The target is a DUF2922 domain-containing protein from Tumebacillus.

Target sequence: MQRNLELNFMTNLKKKAKLIIPEPKPNLTVTEIHNVMDLVIQKGIFGFPQGLAVEKLSARIVESNVVKIEL

Starting antibody Fv, numbered sequentially along each chain: VH: EVQLVQSGAEVKKPGSSVKVSCKASGGTFSNYATSWVRQAPGQGLEWMGVIIDVLGTANYAQKFQGRVTITADESTSTAYMELSSLRSEDTAVYYCARYRLGTDSGPSWGQGTLVTVSS VL: NFMLTQPHSVSESPGKTVTISCTRSSGNIGNYFYQWYQQRPGSAPTTVIYEGNKRPSGVPDRFSGSIDSSSNSASLTISGLKTEDEADYYCQSADSSHMIQVFGGGTKLTVL

In silico complex, binder last:
């Protein structure tokens, strides 16, 4: 089972940008997630092909199971 | 203003490992992103990897993939970089550069840690 | 990944103005921030420009940063050059989609 933290932002170019964090620590709080997203917005070391992140849109944890089907 | 203090210089043999620490002094709670950068004698700055400290998630430059591990301990405000299978060309000064939420400045730099790899 | 290319060296006289370029190999330069670091011999780097054009407290306003979309480059400009500005200068950028950072090769500034 894979767990990804997906952080979605609006850019200054009005495009959506996503930062995917594989296998995040368990028990992340809403405050910790906000602080990471604010780090992305406030510190210009985190740019995107879609532009500079200026607004937090959403955060979610996506869990998936992959079953390989042999052909 | 945060001061970053790195662990002391080390002399290592080829094939061994080194672990360098970078502690934020000042005693305040902060979210950090921490980059590790090295500089071989007479050379430029070479990026090794970055961690988002609170998430524990790191990414590494392709050159170091498989030999470098970057970790962080939020409770002590300390980041770590471990480089394994050392070679003579890994002789360098190793720097941490830390980005902190809530400051109106660029990254703070540690003082550097000289790692010498010789037989 | 992308590369940042800087001239190896530049020189200029005290009191004059110098510009150090940093050309990005791929991606629109306006979509990213740029940092500039100063490094004197034997010392750790220090930040002189962050987020493209901002100066940390204590950095003189004769240091400025800019970008040029037509050449896909960032620039550090130092006016009123002083002998104390003699140092190596590095540009740096990042790509958050891949959690990578890239440094330019560095530029040695000589003040004659």
């Amino acid at each position: 089972m894979q767990r990804n933290l997906e952080l979605n932002f609006m850019t200054n170019l009005k495009k959506k940008a996503k930062l995917i964090i594989p296998e995040p620590k368990p028990n992340l709080t809403v405050t910790e997630i906000h602080n990471v997203m604010d780090l992305v917005i406030q510190k210009g070391i985190f740019g995107f092909p879609q532009g500079l992140a200026v607004e937090k849109l959403s955060a979610r944890i996506v869990e998936s199971n992959v079953v390989k089907i042999e052909l | 203003e945060v001061q970053l203090v790195q662990s002391g210089a080390e002399v290592k043999k080829p094939g061994s490992s080194v672990k360098v620490s970078c502690k934020a002094s000042g005693g305040t709670f902060s979210n950090y992103a921490t980059s590790w950068v090295r500089q071989a004698p007479g050379q430029g700055l070479e990026w090794m990897g970055v961690i988002i400290d609170v998430l524990g998630t790191a990414n590494y430059a392709q050159k170091f993939q498989g030999r470098v591990t970057i970790t962080a301990d939020e409770s002590t405000s300390t980041a770590y970089m471990e480089l394994s299978s050392l070679r003579s060309e890994d002789t360098a000064v190793y720097y941490c550069a830390r980005y902190r939420l809530g400051t109106d400045s660029g990254p703070s730099w540690g003082q550097g840690t000289l790692v010498t790899v010789s037989s | 990944n992308f590369m940042l290319t800087q001239p190896h060296s530049v020189s200029e006289s005290p009191g004059k103005t110098v510009t150090i370029s940093c050309t990005r190999s791929s991606g629109n330069i306006g979509n990213y921030f740029y940092q500039w670091y100063q490094q004197r011999p034997g010392s750790a780097p220090t930040t002189v420009i962050y987020e493209g054009n901002k100066r940390p407290s204590g950095v003189p306003d004769r240091f400025s940063g800019s970008i040029d979309s037509s050449s896909n480059s960032a620039s550090l400009t130092i006016s009123g050059l002083k002998t104390e500005d003699e140092a190596d200068y590095y540009c740096q950028s990042a790509d958050s989609s891949h959690m990578i950072q890239v440094f330019g090769g560095g530029t040695k500034l000589t003040v004659l």

Every structure and binding outcome here comes from computation, not from experiment.

## VH Arg100 and Ser105

Would swapping VH Arg100 to Glu and VH Ser105 to Tyr make a stronger or a weaker candidate? Neither, by prediction, so the starting design stays. The backbone hydrogen bond to target Lys43 passes from VH position 100 to 105, which may make for an even trade.

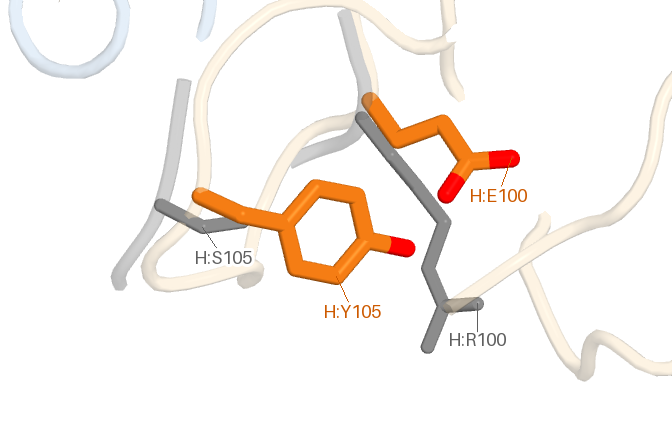
VH Arg100 to Glu and Ser105 to Tyr, with old side chains gray and new ones orange; target residues, blue in other close-ups, are too distant to appear. Each close-up shows one of several predicted models, with close polar atoms joined by dashes; a bond that most other predictions lack is treated as absent in the text.

## VH Gly102 and VL Met99

What do VH Gly102 to Asn and VL Met99 to Val do to affinity? Predicted affinity increases, and both swaps are kept. Glycine had no lasting contact, whereas Asn102 hydrogen-bonds to target Gln42 through both backbone and side chain. Val99 gives up methionine's faint touch on target Leu19 and Ile21. The new bonds are the likelier cause, though the swaps are not tested separately.

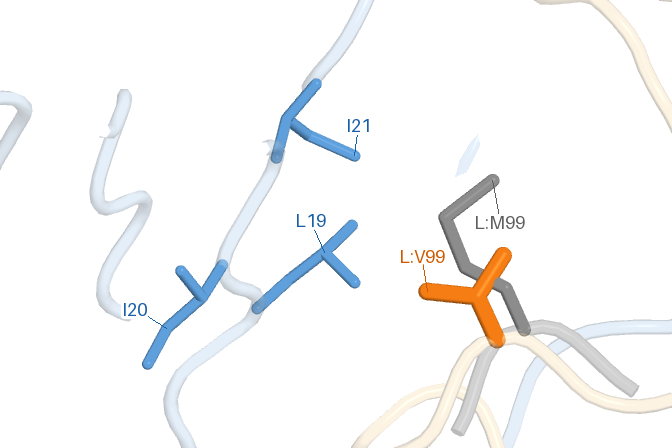
VL Met99 to Val, near target Leu19, Ile20 and Ile21.

## VH Tyr99 and VL Tyr32

VH Tyr99 to Lys with VL Tyr32 to His: good idea or bad? Bad in the model, where binding drops sharply. Tyr99 rested against target Ile45, and Tyr32 against target Gly47 and Phe48. The mutant cannot be placed reliably, so we can only infer that this greasy loop prefers the tyrosine rings to a charged or smaller polar group.

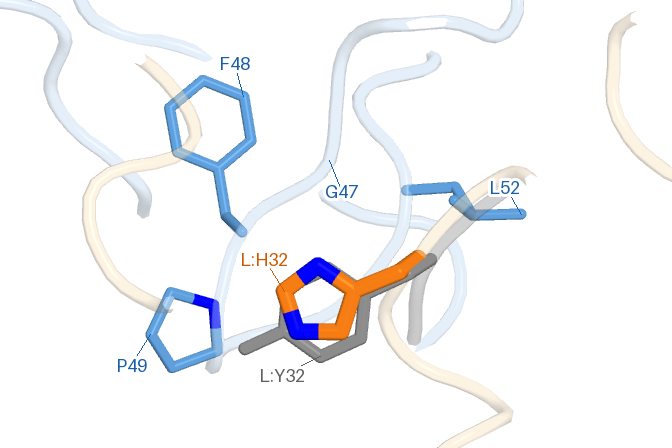
VL Tyr32 to His, overlaid on the earlier pose beside target Gly47, Phe48, Pro49 and Leu52.

## VL Ser96

Does VL Ser96 to Val make the binder less effective? Yes, it is predicted to be far less effective. Serine nestles against target Phe46 and Phe48 and hydrogen-bonds to the backbone of target Gly47. With valine, no trustworthy arrangement emerges. Valine has no hydroxyl to offer, and its branching may crowd the loop.

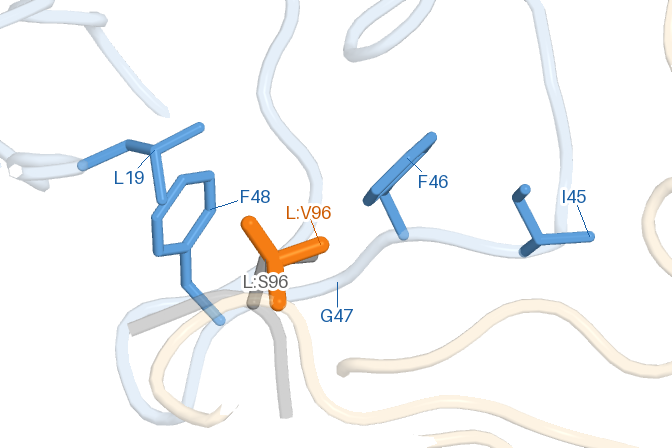
VL Ser96 to Val, beside target Ile45, Phe46, Gly47 and Phe48.

## VH Leu101 and Thr103, VL Ser97

Could VH Leu101 to Thr, VH Thr103 to Glu and VL Ser97 to Met tighten the hold? No, the modelled hold is much looser. Thr101 keeps target Asp38 and Leu39 but misses Asn35 and Gln42, which leucine reached. Side-chain hydrogen bonds from VH 103 to target Lys43 and from VH Asn102 to target Gln42 also vanish. Met97 settles against target Pro49, apparently too little to compensate.

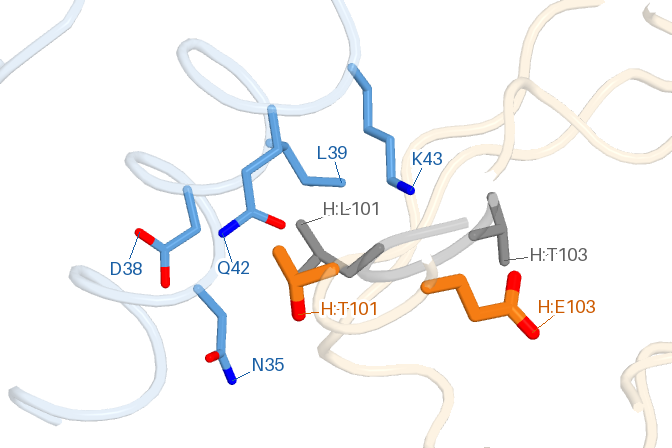
VH Leu101 to Thr and Thr103 to Glu, with target Asn35, Asp38, Leu39, Gln42 and Lys43.

## VL Ser97

Would VL Ser97 to Tyr give a stronger or a weaker candidate? Much weaker, the prediction suggests. Serine grazes target Gly47 and Pro49, and tyrosine grazes Phe48 and Pro49. Elsewhere, VH Asn31 loses a hydrogen bond to target Asn35, but these small changes do not explain so large a drop.

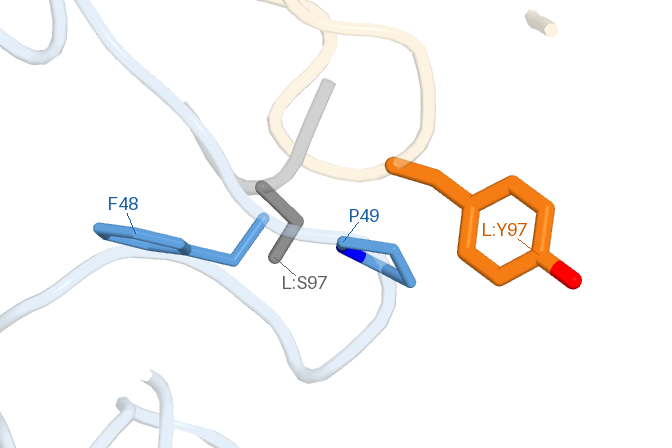
VL Ser97 to Tyr near target Phe48 and Pro49, with the earlier binder overlaid on the new pose.

## VH Leu101, VL Tyr32 and Phe33

How does affinity respond to VH Leu101 to Tyr, VL Tyr32 to Arg and VL Phe33 to Pro? Computed affinity decreases. Tyr101 loses leucine's contact with target Asp38 and Gln42, and Arg32 leaves target Gly47 and Phe48, only brushing Leu52. Pro33 still meets target Gly44 and Leu52, so the lost packing at the other positions is the more obvious suspect.

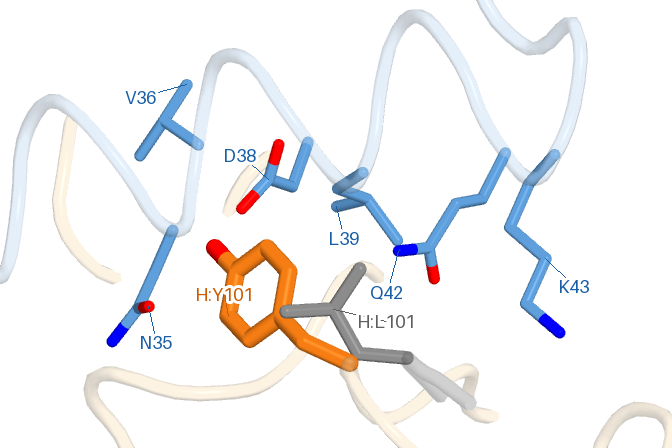
VH Leu101 to Tyr, near target Asn35, Asp38, Leu39 and Gln42.

## VH Val54

Is VH Val54 to Leu a good idea for binding? No, predicted binding drops. Leucine keeps the backbone hydrogen bond to target Lys25 and the contact with Glu32, and also reaches Val36. However, VH Leu101 loses touch with target Gln42, so the extra bulk may shift the fit along the helix.

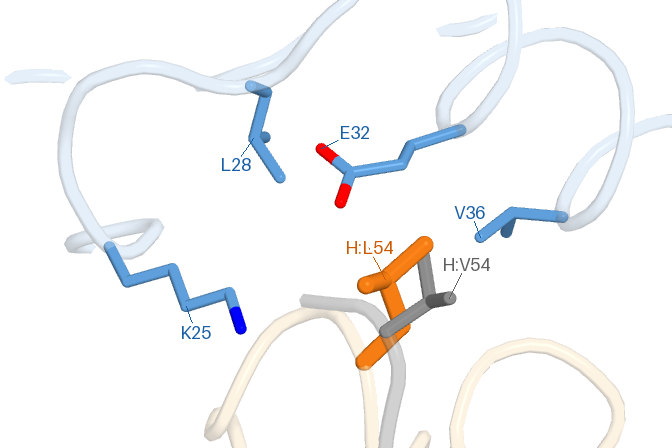
VH Val54 to Leu, among target Lys25, Leu28, Glu32 and Val36.

## VL Tyr34

Does VL Tyr34 to Arg leave the binder less effective? No, it is predicted to be more effective, and this mutant becomes the best design so far. Tyrosine had no stable contact, while arginine hydrogen-bonds to the backbone of target Lys43 and lies against Gly44. A long hydrogen-bond donor probably suits this exposed backbone. Other contacts rearrange too, with VH Val50 replacing VH Tyr99 against target Ile45.

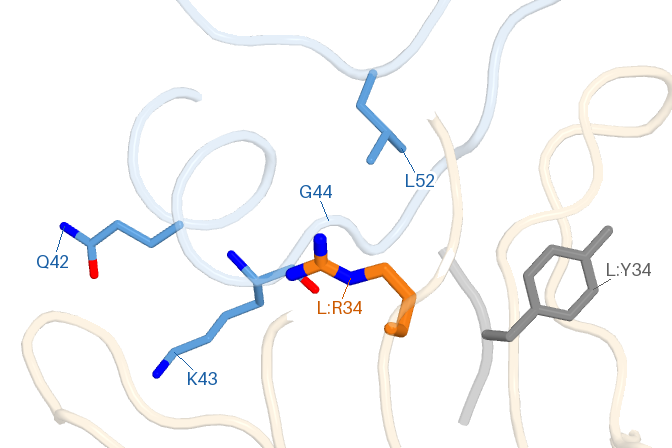
VL Tyr34 to Arg, with target Gln42, Lys43, Gly44 and Leu52.

## VH Leu101

Could VH Leu101 to Lys give a tighter hold? No, a far looser one is expected. Lysine gains a salt bridge to target Asp38 and a hydrogen bond to Asn35, but loses contact with Gln42. VL Asn31 and Tyr32 also lose hydrogen bonds. Stripping water from the charged group may cost more here than its new bonds repay.

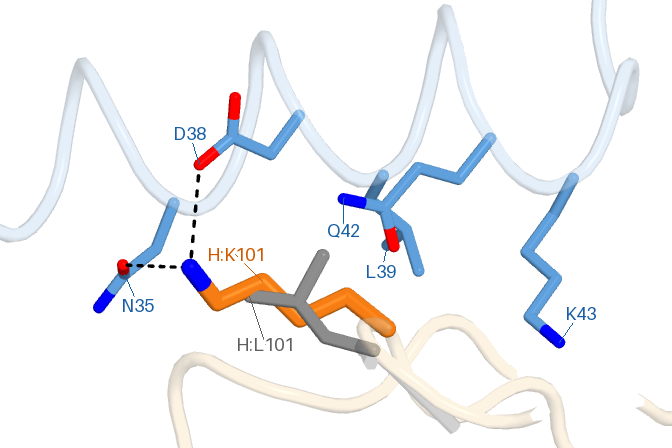
VH Leu101 to Lys, beside target Asn35, Asp38, Leu39 and Gln42.

## VH Val54 again

Is the VH Val54 to Tyr mutant a stronger or a weaker candidate? Weaker, by prediction. Valine touches only target Glu32, while tyrosine also hydrogen-bonds to it and reaches target Val36. The added contacts do not explain the loss, but together with the leucine result it suggests that room is limited.

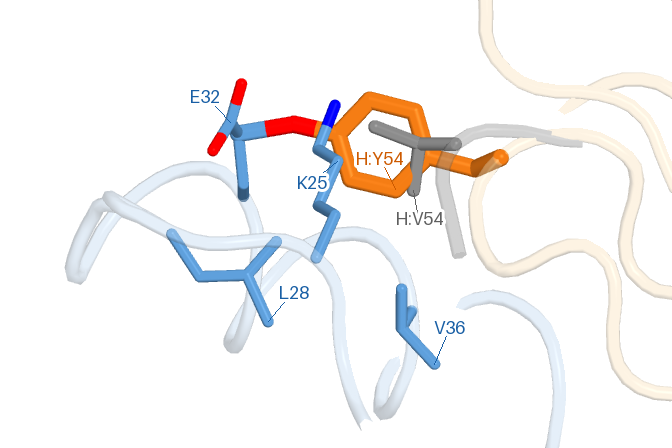
VH Val54 to Tyr, among target Lys25, Leu28, Glu32 and Val36.

## VH Asn31 and Arg100, VL Ile100

What is the effect of VH Asn31 to Thr, VH Arg100 to Glu and VL Ile100 to Gly? Modelled affinity increases, and all three swaps carry forward. Asparagine only skimmed target Asn35 and Leu39, whereas Thr31 sits against both and Val36, plausibly helped by its methyl group. Glu100 keeps the backbone bond to target Lys43, and Gly100 lightly touches target Ile45 and Gly47, where isoleucine had no lasting contact. No single swap can claim the gain.

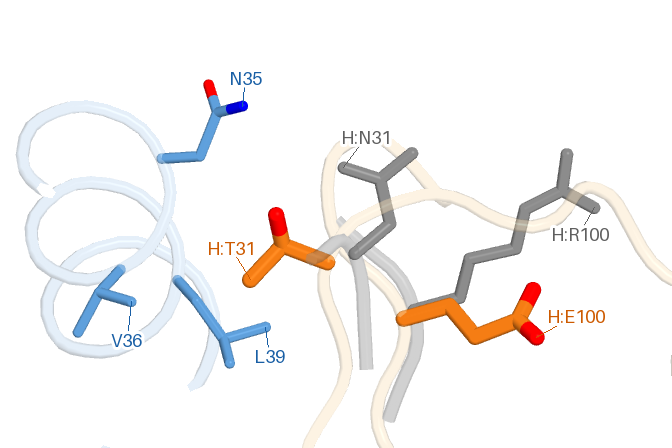
VH Asn31 to Thr and Arg100 to Glu, with target Asn35, Val36 and Leu39.

## VH Thr31 and Asn102, VL Val99

How about VH Thr31 to Asn, VH Asn102 to Gly and VL Val99 to Lys: good or bad? Neither, really. Predicted binding holds steady, and the best design so far stays. Asn31 trades packing for a hydrogen bond to target Asn35, and Gly102 keeps only the backbone bond to target Gln42. Lys99 may offset this, retaining target Phe46 while adding Phe48 and a backbone bond to Gly47.

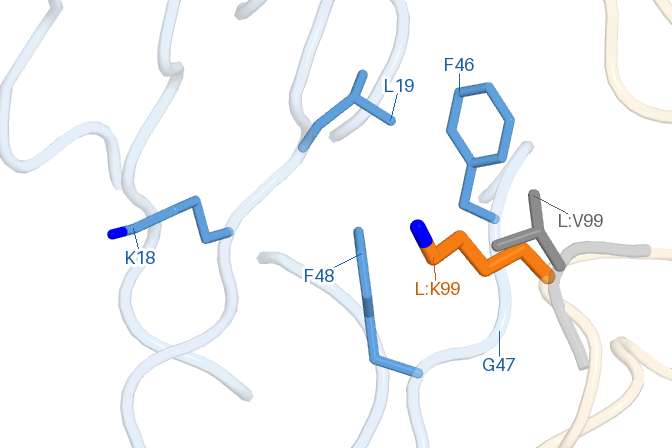
VL Val99 to Lys, near target Phe46, Gly47 and Phe48.

## VH Leu101 and Asn102, VL His98

Do VH Leu101 to Lys, VH Asn102 to Gly and VL His98 to Tyr make the binder less effective? No, it is about equally effective in the model, and the swaps are not kept. Target Gln42 loses leucine's packing and asparagine's side-chain bond. But where histidine just grazed target Gly47, Tyr98 bonds to the backbones of Gly47 and Lys18 and presses against Lys18, Leu19 and Phe48. That may mask the cost lysine showed alone.

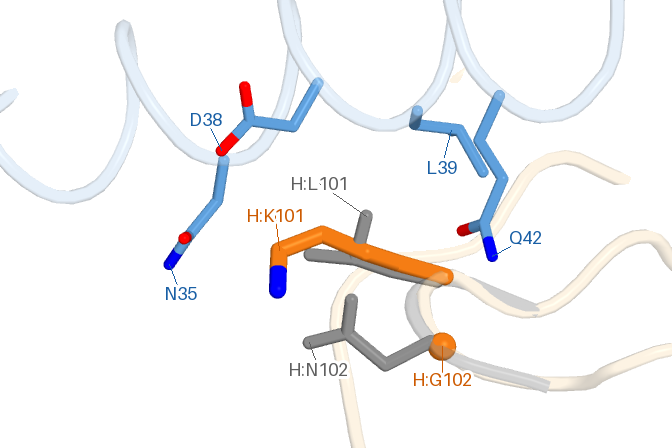
VH Leu101 to Lys and Asn102 to Gly, with target Asn35, Asp38, Leu39 and Gln42.

## VH Ile52 and Asn102

Could VH Ile52 to Asp and VH Asn102 to His strengthen the hold? No, the computed hold loosens. His102 preserves the hydrogen bonding to target Gln42. Isoleucine covered target Val36, Leu39 and Phe46, but aspartate reaches only Val36, so a short, charged group on this hydrophobic patch is the likely problem.

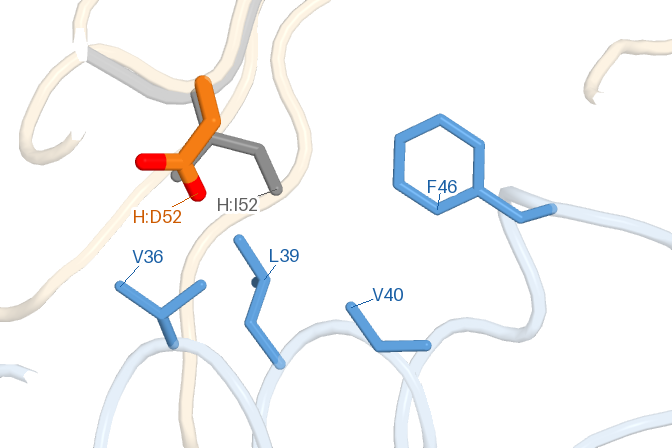
VH Ile52 to Asp, facing target Val36, Leu39, Val40 and Phe46.

## What this target wants

The best design overall is predicted to bind far better than the start, with a confidently modelled interface. It carries VH Asn31 to Thr, Arg100 to Glu and Gly102 to Asn, plus VL Tyr34 to Arg, Met99 to Val and Ile100 to Gly.

Final sequence: VH: EVQLVQSGAEVKKPGSSVKVSCKASGGTFSTYATSWVRQAPGQGLEWMGVIIDVLGTANYAQKFQGRVTITADESTSTAYMELSSLRSEDTAVYYCARYELNTDSGPSWGQGTLVTVSS VL: NFMLTQPHSVSESPGKTVTISCTRSSGNIGNYFRQWYQQRPGSAPTTVIYEGNKRPSGVPDRFSGSIDSSSNSASLTISGLKTEDEADYYCQSADSSHVGQVFGGGTKLTVL

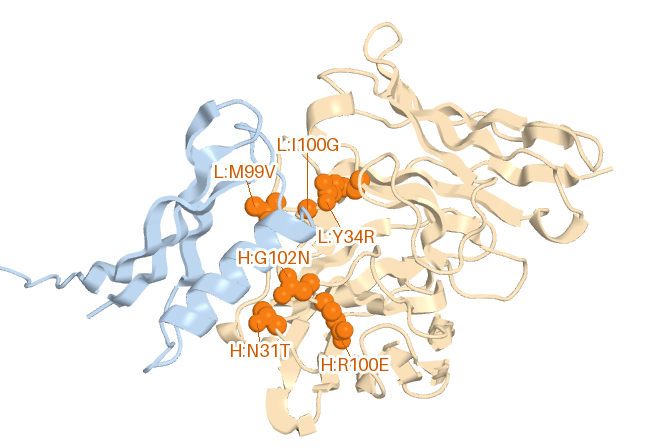
The final complex, with the target pale blue, the binder pale orange and side chains that differ from the start as orange spheres.

Along the target helix from Glu32 to Lys43, the predictions favor uncharged packing groups: Thr31, Ile52, a compact Val54 and Leu101 in VH. At the helix's end, they favor hydrogen-bond partners for target Gln42 and Lys43, namely VH Asn102, VH Thr103 and VL Arg34, of which only the arginine is tested alone. VH position 100 bonds through its backbone and seems to accept either charge. For the target loop from Gly44 to Leu52, they favor keeping a small VL Ser96 and, less certainly, VL Tyr32 and nearby VH Tyr99.

The predictions argue against bulkier residues at VH 54, valine at VL 96 and tyrosine at VL 97. They also disfavor an uncompensated lysine at VH 101 and, probably, aspartate at VH 52, where hydrophobic side chains fare better.